Q: The target is ribosomal RNA large subunit methyltransferase H from Cereibacter sphaeroides.

Target sequence: MKLQLCAVGRLRSGPERDLVEDYLGRFERTGRPLGLPAVQLLEVEDRKGGGMEAEADLLARAMAPGAVLAILDERGRTLSSPEFAEQLARWRDAGRDVALAIGGADGLAPRLRDRADLALSFGRMVWPHMLVRVMLAEQLYRAATILAGSPYHRV

Starting minibinder: HHHGEEDEEEARERSERKLRIRLLKVIIYYLTQIAEELERRAEEEGDEEAAREGRVTRRMIRQLKRLLRALEREEVTAEQAEDMKEQLQKEN

A: All structures and outcomes discussed here are computed predictions, unverified by measurement.

Q: Binder Tyr30 hydrogen-bonds to target Glu16 and touches Pro128 and Leu131; binder Ile34 rests on target Met125 and Pro128; binder Thr77 makes no lasting contact. What does Tyr30→Ser + Ile34→Gln + Thr77→Asp do to engagement?

A: Stronger engagement is predicted, so this becomes the parent sequence. Gln34 keeps target Pro128 and hydrogen-bonds to the Val126 backbone, while binder Leu31 gains target Met125. Ser30 only grazes the target, and Asp77 stays clear. The new bond may help, but no mutation is isolated.

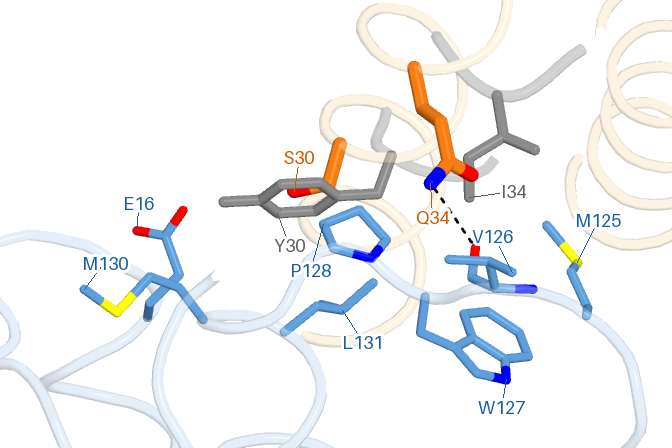
Tyr30→Ser + Ile34→Gln near target Glu16, Val126 and Pro128, with old side chains gray, new ones orange and target residues blue. Here and below, any dashes link polar atoms that lie close in one sampled model; the description keeps to bonds found in a majority of the models.

Q: Binder Ser30 grazes target Pro128 and Leu131, and binder Leu31 lies against target Met125, Trp127 and Pro128. Any binding penalty from Ser30→Leu + Leu31→Val?

A: Yes, a large predicted penalty, with no reliable placement of the binder. Shorter valine may underfill the hydrophobic patch, or leucine may fit poorly next door.

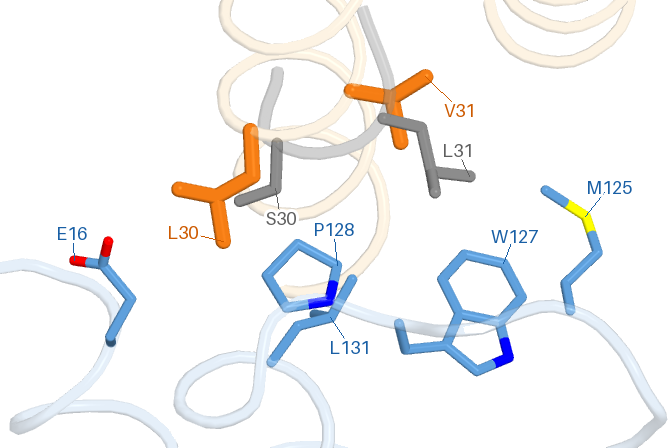
Ser30→Leu + Leu31→Val near target Met125, Trp127 and Leu131.

Q: Binder Gln34 bonds to the target's Val126 backbone, while binder Met84 has no stable contact. Which binds more tightly, Gln34→Ile + Met84→Glu or the parent sequence?

A: The parent sequence, by a wide predicted margin. Ile34 still touches target Pro128 but cannot form the bond, and binder Leu31 loses target Met125. This suggests glutamine matters, though Glu84, also off the interface, could contribute.

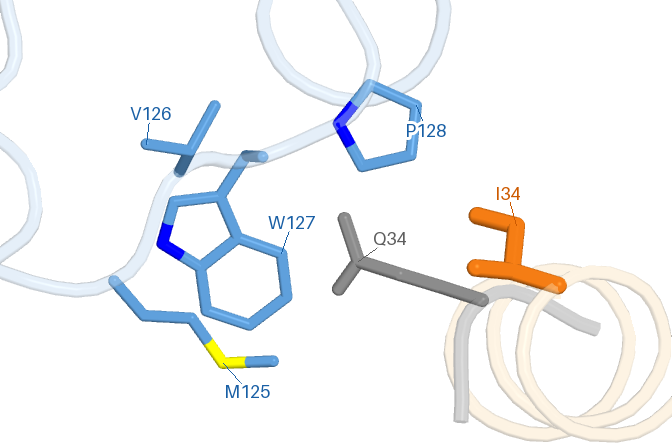
Gln34→Ile beside target Val126 and Pro128.

Q: Binder Tyr29, on helix 1, has no lasting target partner. Should Tyr29→Arg keep, gain or lose binding?

A: It is expected to gain binding, and is carried forward. Arg29 forms a salt bridge with target Glu16, and binder Ser30 settles against target Leu131. The added charge pairing probably explains the gain.

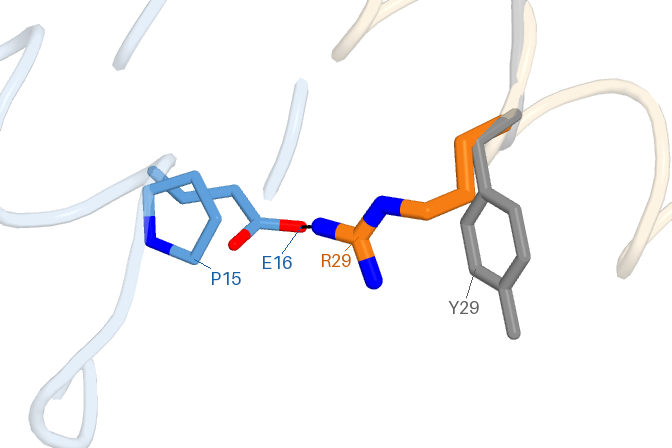
Tyr29→Arg beside target Pro15 and Glu16.

Q: The binder's own Glu16 hydrogen-bonds to target Tyr141 and leans on Tyr152. Does Glu16→Met tighten or loosen the modelled complex?

A: It loosens it greatly, leaving no trustworthy pose. Methionine has no carboxylate to accept the tyrosine's hydrogen bond, a likely cause.

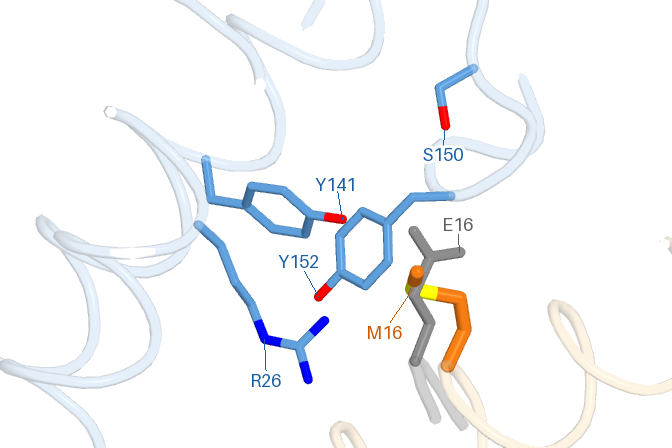
Glu16→Met near target Arg26, Tyr141 and Tyr152.

Q: Binder Arg20 bonds to the target's Tyr152 backbone, close to Arg142. With binder Glu16 on target Tyr141 and binder Gln34 on target Pro128, does Glu16→Gln + Arg20→Ala + Gln34→Glu push affinity up or down?

A: Far down in the prediction, with no dependable contacts to inspect. Removing the charge at position 16 or adding one at 34 could be responsible, but the effects are entangled.

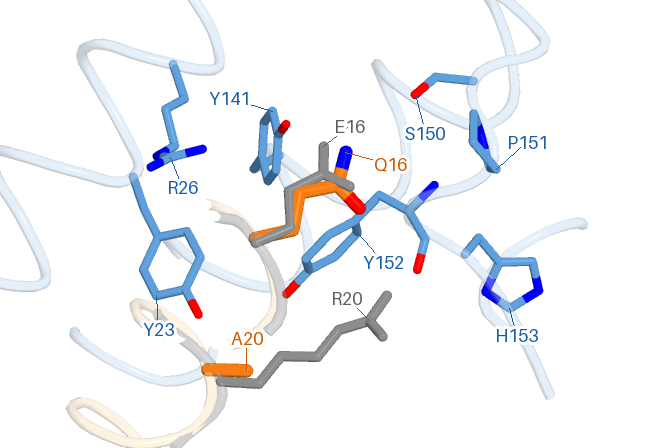
Glu16→Gln + Arg20→Ala, overlaid on the parent pose, near target Tyr141 and Tyr152.

Q: Binder Leu23 touches target Leu19, Tyr23 and Glu138; binder Val26 touches target Pro15, Glu16 and Leu19; binder Glu16 holds target Tyr141. What follows from Glu16→Leu + Leu23→Ala + Val26→Ile?

A: Much weaker predicted engagement, and an uncertain pose. Leucine cannot make the hydrogen bond, and alanine probably leaves a gap in the packing.

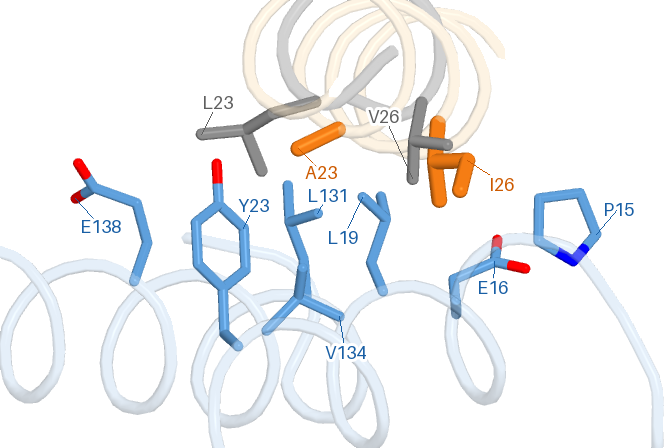
Leu23→Ala + Val26→Ile, overlaid on the parent pose, near target Leu19, Tyr23 and Glu138.

Q: Binder Thr57 brushes target Met125, and binder Glu16 meets target Tyr141 and Tyr152. Any penalty from Glu16→Tyr + Thr57→Arg?

A: Yes, a heavy computed penalty, without a convincing pose. Either larger side chain might crowd the interface, though losing glutamate may be enough.

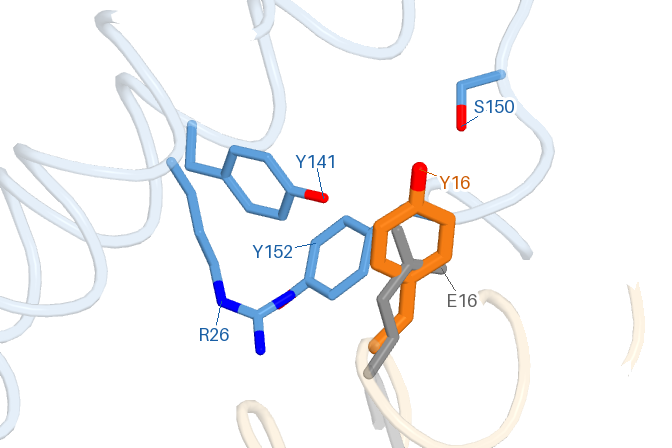
Glu16→Tyr, overlaid on the parent pose, near target Tyr141 and Tyr152.

Q: Binder Leu19 lies across target Asp22, Tyr23 and Arg26, one turn from where binder Glu16 meets target Tyr141. Which binds more tightly, Glu16→Ile + Leu19→Lys or the parent sequence?

A: The parent sequence is predicted to, by far. The mutant cannot be placed reliably. It again lacks the carboxylate, and lysine may repel target Arg26.

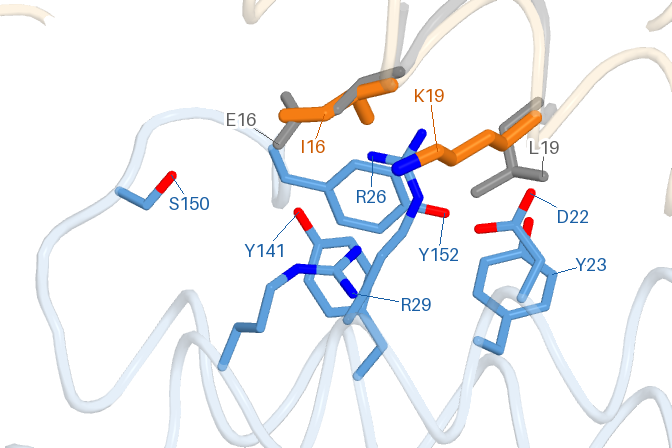
Glu16→Ile + Leu19→Lys, overlaid on the parent pose, near target Tyr23, Arg26 and Tyr141.

Q: Binder Arg20 touches target Tyr152 and bonds to its backbone, near positively charged target Arg142; binder Glu48 is off the interface. Should Arg20→Ala + Glu48→Arg keep, gain or lose binding?

A: A large gain is expected, making this the parent sequence. Neither new residue holds the target, but the pose shifts: binder Glu16 gains a salt bridge to target Arg26 and packing against Tyr141, while binder Glu82 nears the like-charged target Glu138. Relieved repulsion from Arg142 is plausible, though Arg48 may contribute. The earlier mutant containing Ala20 perhaps suffered from its other mutations.

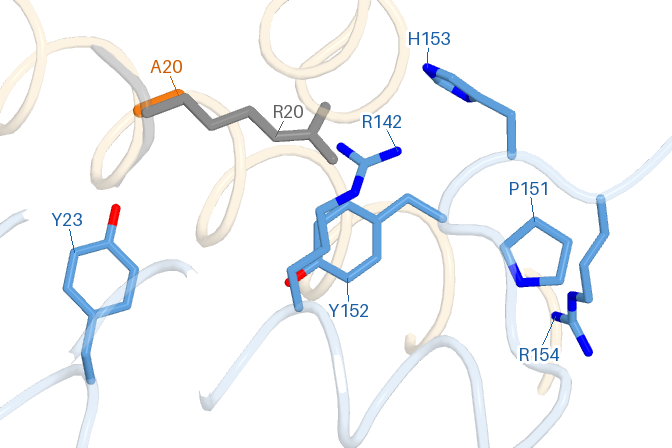
Arg20→Ala near target Arg142 and Tyr152.

Q: Binder Leu23 now rests on target Tyr23 and Glu138, and binder Ala78 skims target Tyr152. Does Leu23→Met + Ala78→Trp tighten or loosen the complex?

A: It loosens the modelled complex considerably. Met23 additionally reaches target Leu19, Val134 and Met135, while Trp78 finds no partner. The pose shifts, however, and binder Glu16 loses its salt bridge and its packing on target Tyr141. The added bulk may displace better interactions.

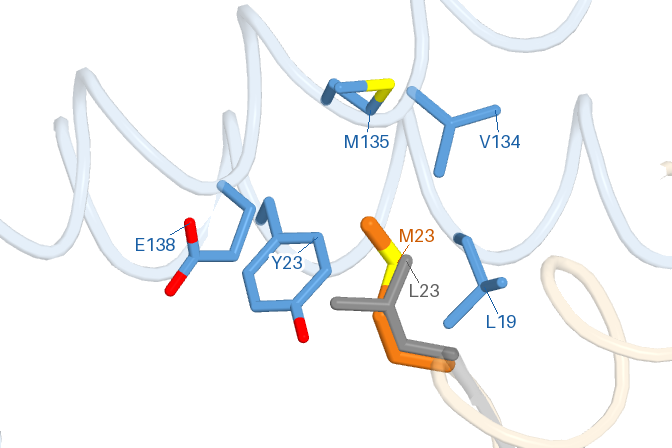
Leu23→Met among target Tyr23, Val134, Met135 and Glu138.

Q: Binder Glu79, on helix 3, lightly contacts target Arg142 and Pro151 through His153. Does Glu79→Arg push affinity up or down?

A: Neither, by prediction, so the parent sequence stays. Arg79 only brushes target Arg142, perhaps too peripherally for charge to matter.

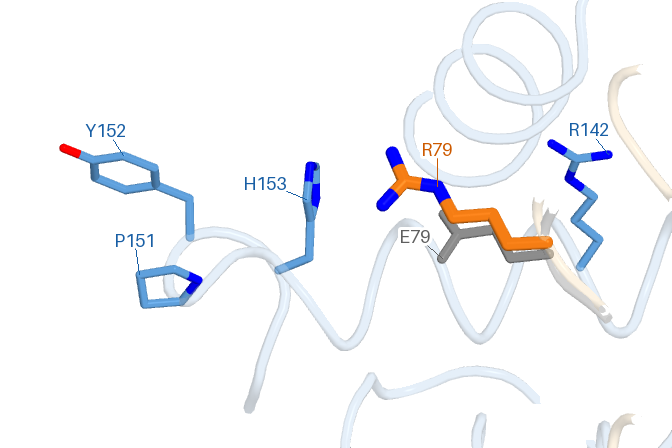
Glu79→Arg near target Arg142 and His153.

Q: Binder Gln34 bonds to the target's Val126 backbone and touches Pro128; binder Asp77 sits in a loop without target contact. What would Gln34→Glu + Asp77→Glu do?

A: Engagement is predicted to weaken sharply, with no credible pose. Charged glutamate cannot donate a hydrogen bond to a backbone carbonyl as glutamine can, which may explain it, though Glu77 is not ruled out.

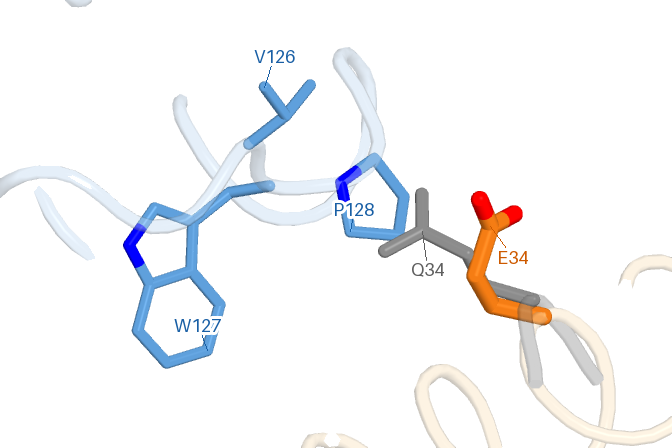
Gln34→Glu beside target Val126, Trp127 and Pro128.

Q: Binder Ser15 hydrogen-bonds to target Arg26, binder Lys90 grazes target Thr78 and Ser80, and binder Glu9 has no target partner. Any penalty from Glu9→Asp + Ser15→Arg + Lys90→Gln?

A: None predicted, and no bonus either, so it is not kept. Position 15 loses its bond and binder Leu19 leaves target Asp22, while binder Gln90 and Glu86 settle against target Thr78 and Ser81, respectively. Losses and gains may cancel.

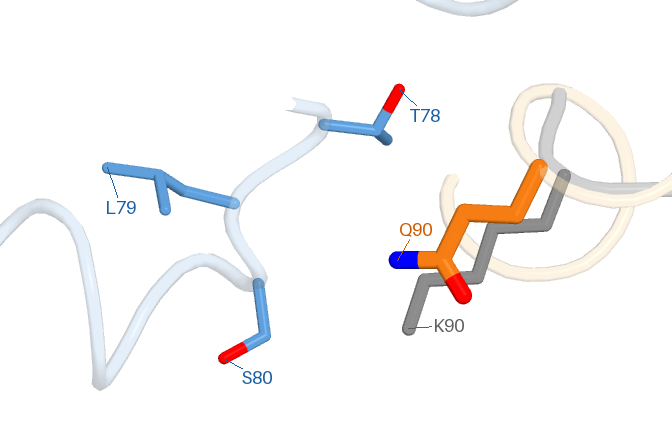
Lys90→Gln near target Thr78 and Ser80.

Q: Binder Val56 touches target Met125, binder Glu82 lies against target Arg142 near Glu138, and binder Asp77 remains free. Which binds more tightly, Val56→Glu + Asp77→Glu + Glu82→His or the parent sequence?

A: The parent sequence, by a large computed margin. The pose shifts and none of the new residues holds the target. Binder Glu16 and Asp83 lose their salt bridges, and binder Leu31 loses target Met125. A charge beside that hydrophobic methionine is one possible cause.

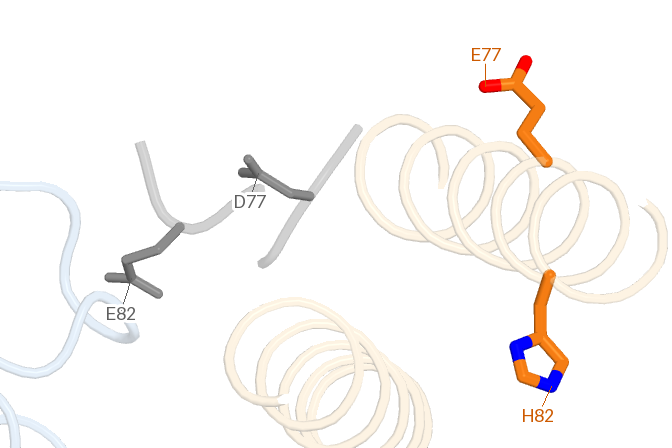
Asp77→Glu + Glu82→His, with the parent binder overlaid on the new pose and no target residue close enough to draw.

Q: Which design is best overall?

A: The one carrying Arg20→Ala + Tyr29→Arg + Tyr30→Ser + Ile34→Gln + Glu48→Arg + Thr77→Asp, predicted to bind far better than the start, with a confidently modelled interface.

Its sequence: HHHGEEDEEEARERSERKLAIRLLKVIIRSLTQQAEELERRAEEEGDREAAREGRVTRRMIRQLKRLLRALEREEVDAEQAEDMKEQLQKEN

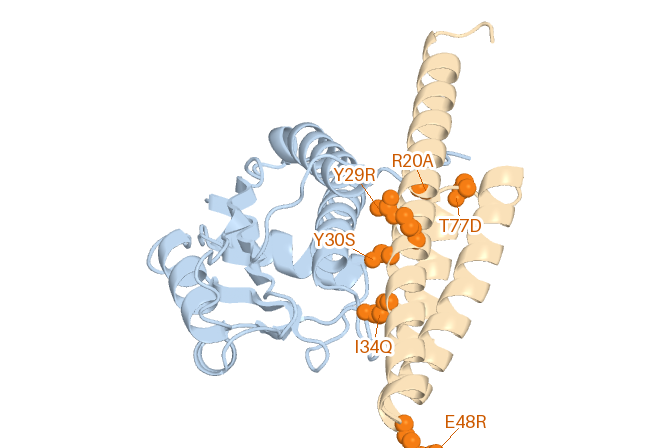
The final complex, with the target pale blue, the binder pale orange and side chains differing from the start as orange spheres.

Q: What does this target want from a binder?

A: The predictions favor polar anchors along binder helix 1: glutamate at 16 for target Arg26 and Tyr141, arginine at 29 for target Glu16, and glutamine at 34 for the target's Val126 backbone. Single mutations support the first two; the third is inferred from combinations.

They also favor moderately sized hydrophobic side chains: binder Leu19, Leu23 and Val26 along the target helix bearing Tyr23, and binder Leu31, Val56 and Met60 around target Met125 and Trp127. On helix 3, binder Asp83 and Lys85 pair with target Arg142 and Glu138, respectively. Small residues appear to suit binder positions 20 and 30.

The predictions argue against replacing binder Glu16 and, less directly, against positive charge at 19 or 20, negative charge at 34 or 56, and extra bulk that adds contacts while displacing the anchors.